A lysine stands beside a patch of valine, isoleucine and phenylalanine, a positive charge at the rim of an oily stretch of beta sheet. That sheet belongs to our target, pyrimidine/purine nucleoside phosphorylase from Yersiniaceae.

Here is the target: MLKVNEYFAGKVKSIGFDSSSIGLTSVGVMEEGEYTFSSAQPEEMTVITGALKVLLPGAPDWQVFMPSEKFFVPGHSEFNLLYAVI

And here is the starting design, an 88-residue minibinder: MKITVELTLKDKDGNKATLKVEETEENYEGYKVEYLAYKLLKEVLGIDIERTMKVYKDGKEIEVKPLTEEEIEEVKKYYNFFIGRFLN

Backbone model:
Amino acid sequence: MLKVNEYFAGKVKSIGFDSSSIGLTSVGVMEEGEYTFSSAQPEEMTVITGALKVLLPGAPDWQVFMPSEKFFVPGHSEFNLLYAVI
Amino acid sequence: MKITVELTLKDKDGNKATLKVEETEENYEGYKVEYLAYKLLKEVLGIDIERTMKVYKDGKEIEVKPLTEEEIEEVKKYYNFFIGRFLN
Repeated sequence: MLKVNEYFAGKVKSIGFDSSSIGLTSVGVMEEGEYTFSSAQPEEMTVITGALKVLLPGAPDWQVFMPSEKFFVPGHSEFNLLYAVI
Repeated sequence: MKITVELTLKDKDGNKATLKVEETEENYEGYKVEYLAYKLLKEVLGIDIERTMKVYKDGKEIEVKPLTEEEIEEVKKYYNFFIGRFLN
């Protein structure tokens, strides 16, 4: 099933889908900015373009993730995201 | 001037999603972002998705062309794209 979502006054958008072969997955886009996201379920996030500076729950400091790198978001959590344009 | 973008995605099973966004001239680049998101869905995830995108300029439909490589790189400069997978 395809779903389109908008967050933060349209600064973050995603297209989600659910299939038996790949599970519940989305592709999303965000403008440069600072965001606090919450997630009820665990997620694996993969950076495709740009770089994400992320402060994960329980982490001692921000981490930078480059294209092709992944990070894990625990469920029932909030995390901060700072996008940096190189 | 007012630009309206109507994007519809439809998979092979008939499931569809529609987004309608109003933008100014300076935000015309918005359809380029949705175009690239669709391209990523197909190329990265291997999803067979039919796309319909209509762009209106002051209420009149205009031609939408595929993005050039230069336009794609310009969008990538200003927008971070990502893939999220929910885990059990």

Every structure and outcome we discuss is a computed prediction, and none is an experimental finding.

The binder lays its first helix across that patch, near the target's Lys13, while its C-terminal strand pairs with target strands on both sides. At each step, a script applies mutations to the best binder so far, which we call the incumbent.

We begin with Val33Arg, Glu34Asp, Ala37Ile and Tyr78Lys, a form predicted to perform better than the start. In the helix, Ala37 hardly reaches the target, whereas isoleucine settles against its Ile15 and Val29, plausibly burying more nonpolar surface. Arg33 gains a salt bridge to the target's Glu31, despite lying near the like charge of Lys13, and Asp34 preserves the bridge to that lysine. We cannot divide the credit, and all four mutations go forward.

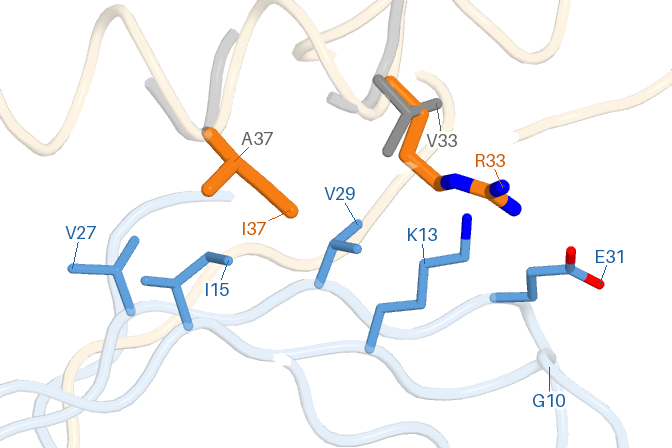
Val33Arg and Ala37Ile, with old side chains gray, new ones orange, and target residues including Lys13, Ile15, Val29 and Glu31 blue. In every panel, a dashed line is a polar contact in that particular model; the description keeps to bonds found in a majority of the models.

The Arg51Val, Asn80Ser and Gly84Ser variant is computed to do worse than the incumbent. In the pairing strand, Ser80 keeps asparagine's hydrogen bonds but stops packing against the target's Met30, which may be the cost. Ser84 adds a hydrogen bond to the target's Glu43, and position 51 has no lasting contact either way.

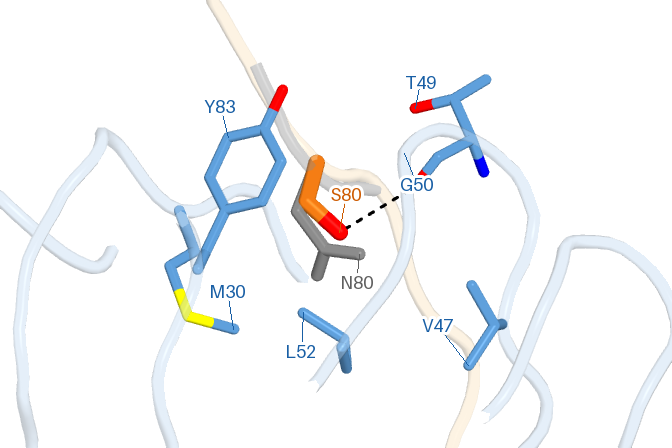
Asn80Ser near the target's Met30, Thr49 and Tyr83.

Asn15Trp, Phe82Asn and Phe86Met are worth a look, because together they impair predicted binding. The binder's Phe82 lies across the target's Val12, Gly28, Val29, Met30 and Met45. Asparagine reaches only Gly28 and Met45, probably leaving a nonpolar hollow underfilled. Trp15 also abandons the target's Met1 for Phe17 and Ser19, while Met86 keeps the old contacts.

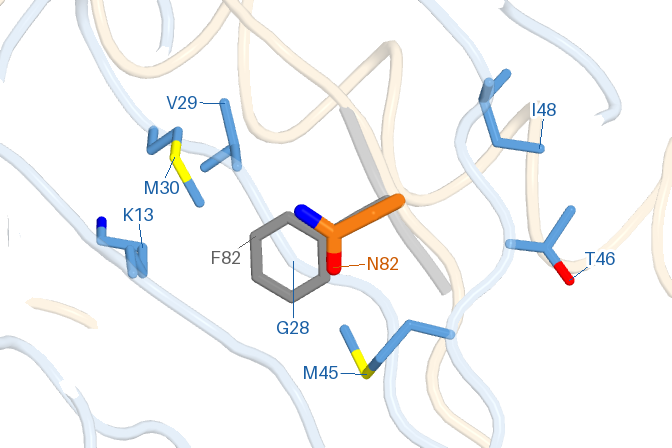
Phe82Asn among the target's Gly28, Val29, Met30 and Met45.

With Leu41Arg, Lys77Gln and Phe81Tyr, the binder performs far worse in the prediction, with no reliable bound structure. In the incumbent, Leu41 rests on the target's Phe17 and Val27, and Phe81 on its Val29, Ile48 and Thr49. Both become more polar. The helix site may be closely fitted to leucine, but we have no new contacts to check.

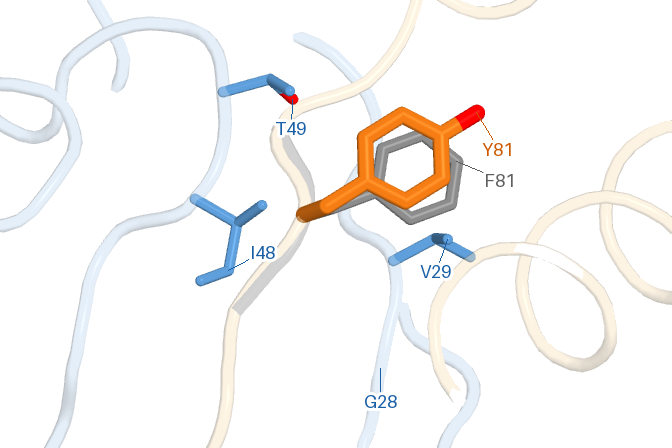
Phe81Tyr beside the target's Val29, Ile48 and Thr49.

The Thr18Val, Leu67Ile and Gly84Ser variant is predicted to outperform the incumbent, and replaces it. Position 18 only grazes the target, and 67 has no steady contact. Ser84 retains the backbone bond to the target's Ser26, and its hydroxyl reaches Glu43, which glycine cannot do. That is the visible candidate for the gain, although the same mutation was part of an earlier setback.

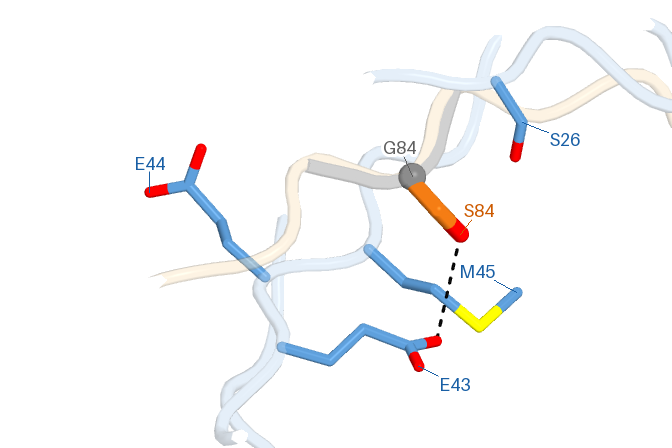
Gly84Ser with the target's Ser26 and Glu43.

Ala17Val and Leu87Gln deserve a look, because the pair leaves predicted binding about where it was. Val17 adds the target's Val4 to its contact with Leu2. Near the binder's tail, Gln87 holds the target's Pro42 but lets go of Glu43 and Phe72. Gain and loss may cancel, and the incumbent stays.

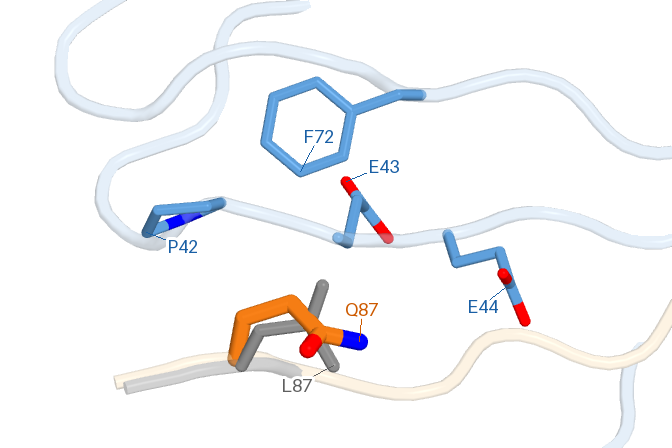
Leu87Gln near the target's Pro42, Glu43 and Phe72.

The form carrying Lys78Arg, Phe81Trp, Arg85Tyr and Phe86Ser is modelled as worse than the incumbent. Trp81 touches more of the target, and Ser86 trades some packing for a hydrogen bond to its Gln41. But Tyr85 cannot make arginine's salt bridge to the target's Glu44, and position 78 loses a hydrogen bond to the target's Tyr83. Those polar losses may outweigh the gains.

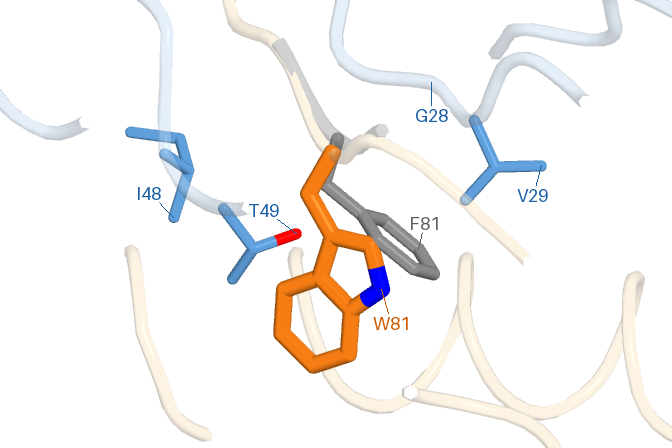
Phe81Trp against the target's Val29, Ile48 and Thr49.

The Asp11Ser and Ile37Arg variant also falls behind in the prediction. Position 11 is peripheral. Arg37 still lies on the target's Ile15, Val27 and Val29, but brings a long, charged side chain to a nonpolar spot, and the binder's Asp34 loses its bridge to Lys13. A compact hydrophobic residue seems the better fit.

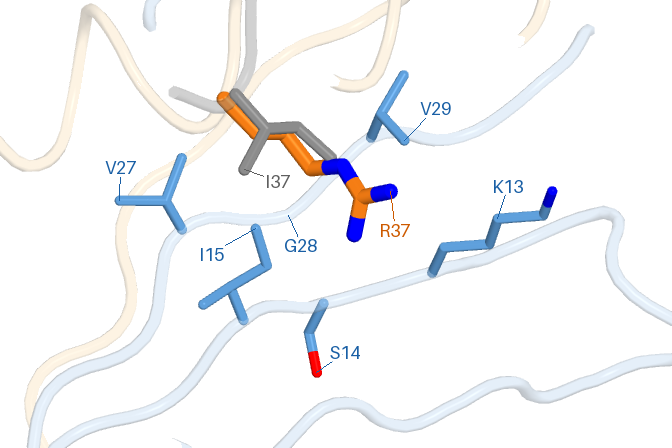
Ile37Arg over the target's Ile15, Val27 and Val29.

Consider Leu19Arg, Leu40Ile, Lys77Glu and Tyr79Leu, which together sharply impair predicted binding. The binder's Leu19 spans the target's Val4, Lys13 and Ile15, while arginine retains only Val4. Ile40 loses the target's Ile48, and Leu79 loses a hydrogen bond to the target's Tyr83. The damage may well be cumulative.

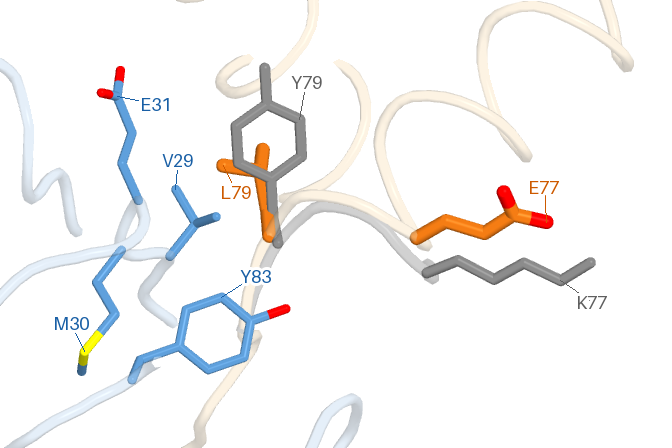
Tyr79Leu and Lys77Glu near the target's Val29, Glu31 and Tyr83.

The Asn15Asp, Leu41Lys, Tyr79Trp and Asn88Phe form is predicted to perform far worse, and has no dependable placement on the target. Again the leucine that meets the target's Ile15, Phe17 and Val27 is replaced. That recurrence is suggestive, but the bulkier ring at 79, beside the target's Val29 and Glu31, could also contribute.

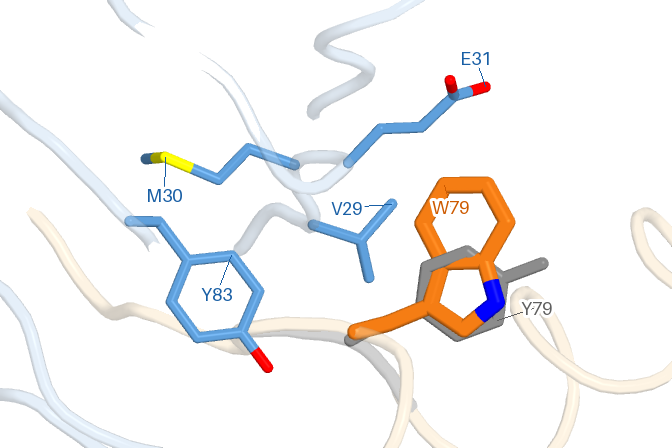
Tyr79Trp beside the target's Val29, Met30 and Glu31.

The Arg33Lys and Phe86Ser variant is computed to be on a par with the incumbent, which we keep. Lys33 preserves the salt bridge to the target's Glu31. Ser86 gives up packing on the target's Thr25 and Glu43, yet keeps the backbone bond to Leu24. The ring at this position appears dispensable.

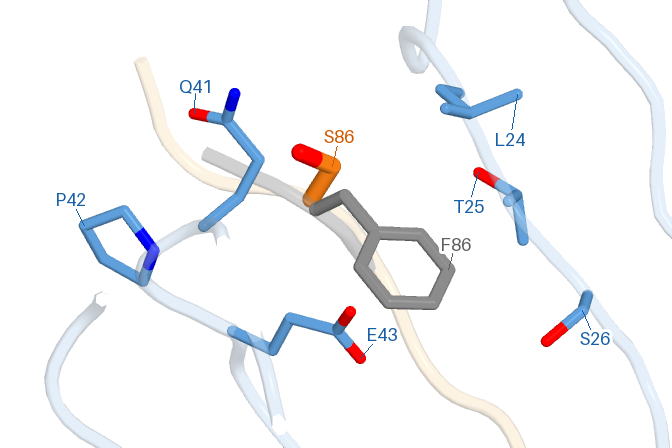
Phe86Ser near the target's Leu24, Thr25 and Glu43.

Phe81Glu with Phe86Ser merits a look, because it improves predicted binding, and both mutations go forward. Glu81 leaves the target's Val29, packs along Ile48 and Thr49, and adds a side-chain hydrogen bond to that threonine, with the backbone pairing intact. Meanwhile the binder's Arg33 swaps its bridge to the target's Glu31 for a bond to the Gly10 backbone. Since Ser86 just appeared in a neutral step, glutamate is the likelier contributor, though it is never tested alone.

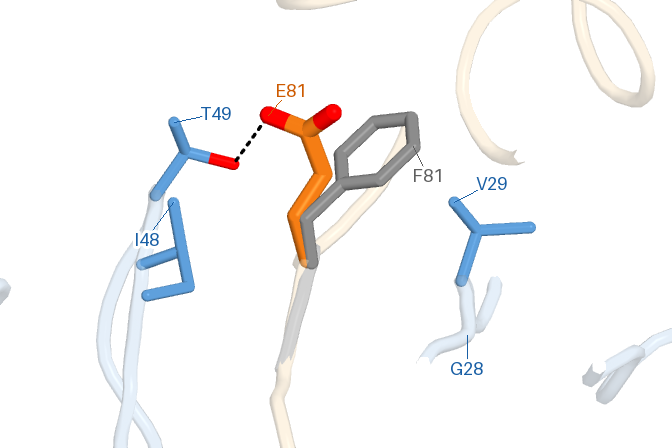
Phe81Glu beside the target's Val29, Ile48 and Thr49.

The Leu9Ile, Ile47Leu and Asn80Ser form is predicted to perform worse than this new incumbent. The first two swaps leave their own contacts unchanged. The binder's Asn80 now packs against the target's Gly50 and Leu52 and bonds to the Ala51 backbone. Serine loses these and bonds to Thr49 instead, so it is probably too short.

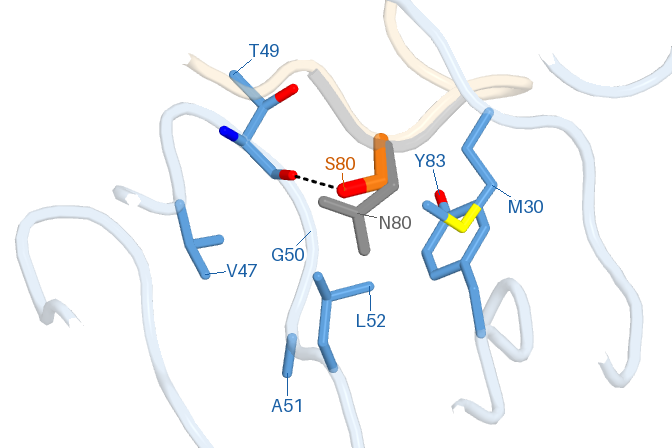
Asn80Ser near the target's Thr49, Gly50, Ala51 and Leu52.

The Asp34Pro, Tyr79Leu and Leu87Ile variant fares far worse in the model, which finds no convincing complex. Proline removes the charge that pairs with the target's Lys13 and may distort the helix. The other mutations alter side chains resting on the target's Met30 and Phe72, so the cause remains open.

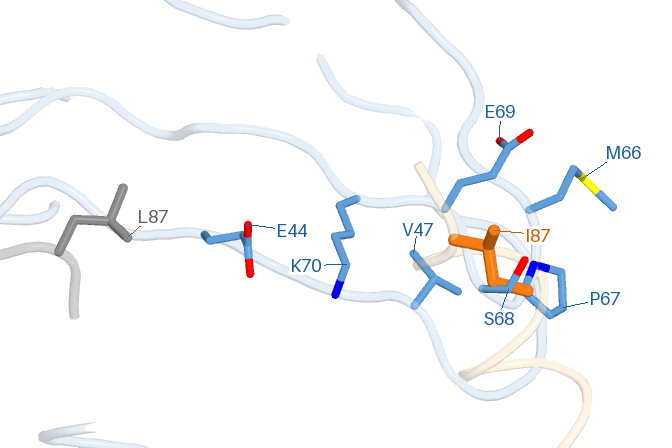
Leu87Ile, with the variant laid onto the earlier design's pose, and target residues including Glu44, Val47 and Met66.

Asp13Asn, Ile37Tyr and Asn80Ala are worth examining, because together they greatly weaken predicted binding. Ala80 has no amide, and loses the target's Gly50, Ala51 and Leu52. Tyr37 gains a hydrogen bond to the target's Lys13 backbone, but the binder's Leu19 and Asp34 stop packing on that lysine, perhaps crowded by the ring. Binder position 13 has no steady contact.

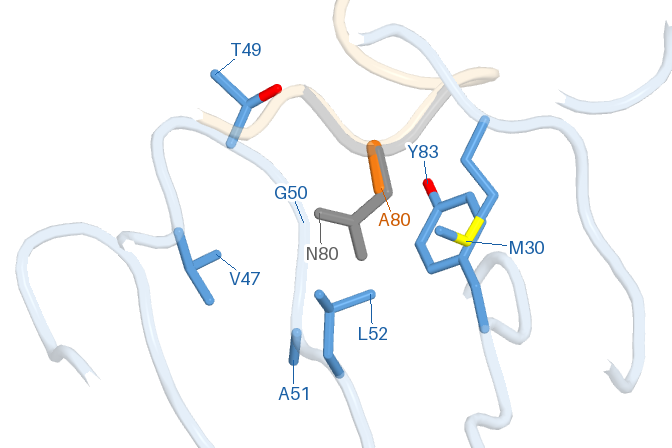
Asn80Ala near the target's Gly50, Ala51, Leu52 and Tyr83.

With Arg33His, Lys77Asn, Asn80Gly and Glu81Arg, predicted performance is far below the incumbent's. Gly80 keeps its backbone bond to the target's Met30 but sheds all of asparagine's packing. Arg81 reverses the charge yet still bonds to the target's Thr49, and His33 shifts its hydrogen bond from the target's Gly10 to Val29. Shrinking position 80 is again a suspect.

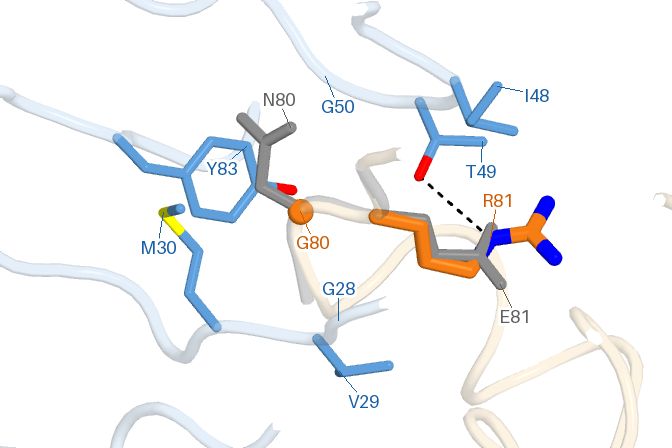
Glu81Arg and Asn80Gly with the target's Met30, Ile48, Thr49 and Tyr83.

The Asn15Leu, Asp34Asn, Leu41Ile and Leu87Ile variant is predicted to do far worse, and cannot be placed with confidence. These changes remove the amide that bonds to the target's Met1 and the charge facing its Lys13, and reshape two packing leucines. Isoleucine is hydrophobic, so if position 41 is responsible, shape matters there as well as polarity.

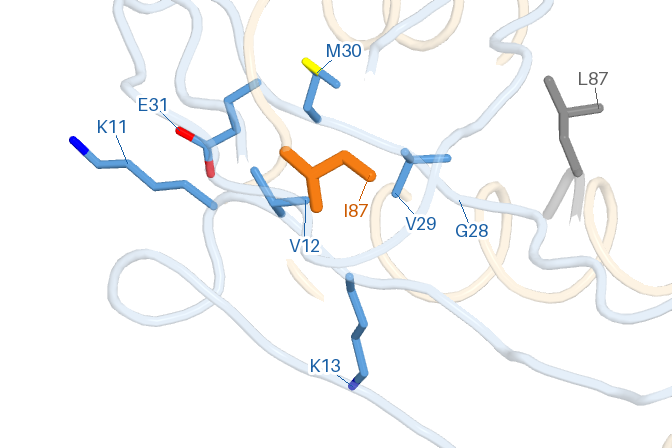
Leu87Ile, with the variant laid onto the earlier design's pose, and target residues including Lys13, Val29 and Met30.

Lys20Arg, Tyr79Arg, Glu81Gln and Phe82Tyr repay a look, because the set impairs predicted binding. Arg20 gains a backbone bond to the target's Lys13, and Gln81 keeps glutamate's contacts. However, Arg79 loses the target's Met30, and Tyr82 loses its Val12 and Val29. Even one added hydroxyl may be unwelcome in that hollow.

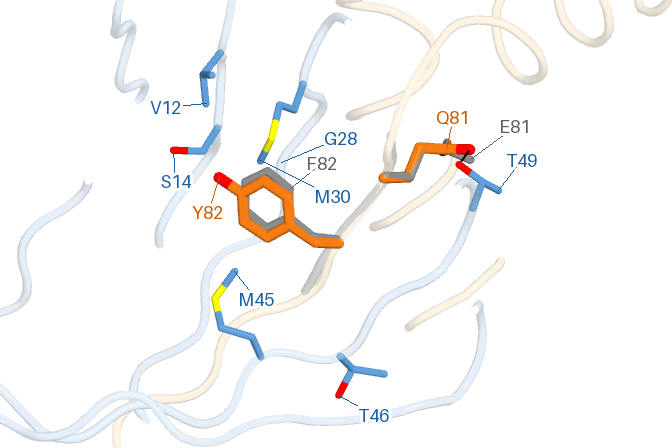
Phe82Tyr and Glu81Gln among the target's Val12, Met30, Met45 and Thr49.

The Asp11Ser, Lys77Met, Tyr79Phe and Phe82Leu form is computed to perform far worse than the incumbent. The binder shifts on the target, leaving Phe79 without a stable contact and Leu82 merely brushing the target's Val47 and Ile48. Losing the ring at 82 may remove an anchor, though this step cannot isolate it.

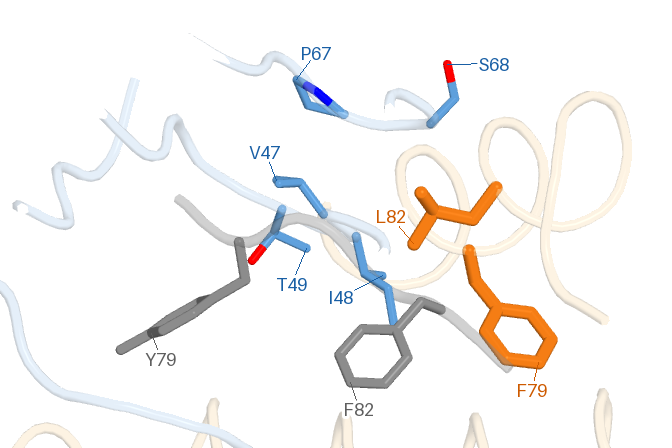
Phe82Leu and Tyr79Phe, with the old binder laid onto the new pose, and target residues including Val47, Ile48 and Thr49.

Our best design is therefore the one that emerges from Phe81Glu and Phe86Ser. It also carries Thr18Val, Val33Arg, Glu34Asp, Ala37Ile, Leu67Ile, Tyr78Lys and Gly84Ser, and is predicted to bind far better than the start, with a confidently modelled interface.

Its sequence is: MKITVELTLKDKDGNKAVLKVEETEENYEGYKRDYLIYKLLKEVLGIDIERTMKVYKDGKEIEVKPITEEEIEEVKKKYNEFISRSLN

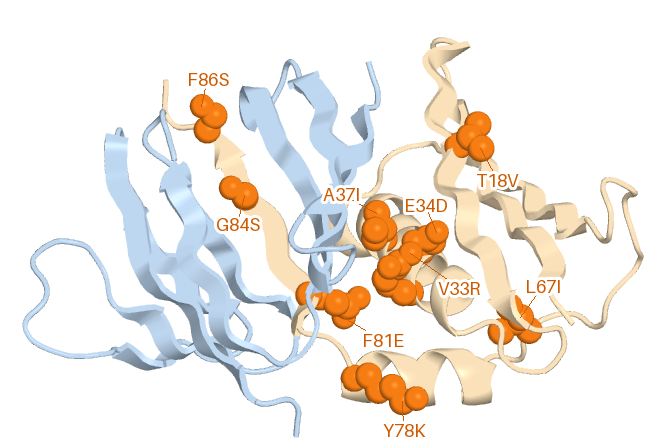
The whole final complex, with the target pale blue, the binder pale orange, and side chains that differ from the start as orange spheres.

So what does this target want? The predictions favor a binder strand, from position 80 to 87, whose backbone pairs with the target on both sides. Along it, they favor asparagine at 80, reaching the target's Ala51, and phenylalanine at 82, filling the hollow by its Met30 and Met45. The best design adds polar partners for polar target residues: Glu81 for Thr49, Ser84 for Glu43 and Arg85 for Glu44. Position 86 can be small.

Over the target's Ile15, Phe17, Val27 and Val29, the predictions favor aliphatic binder residues, namely Leu19, Ile37, Leu40 and Leu41, with Tyr79 alongside and an acid at 34 facing the target's Lys13. Since the mutations always come in groups, the warnings are inferences too: avoid putting charge on that oily patch, shortening Asn80, or replacing Leu41 or Phe82, even with a close relative.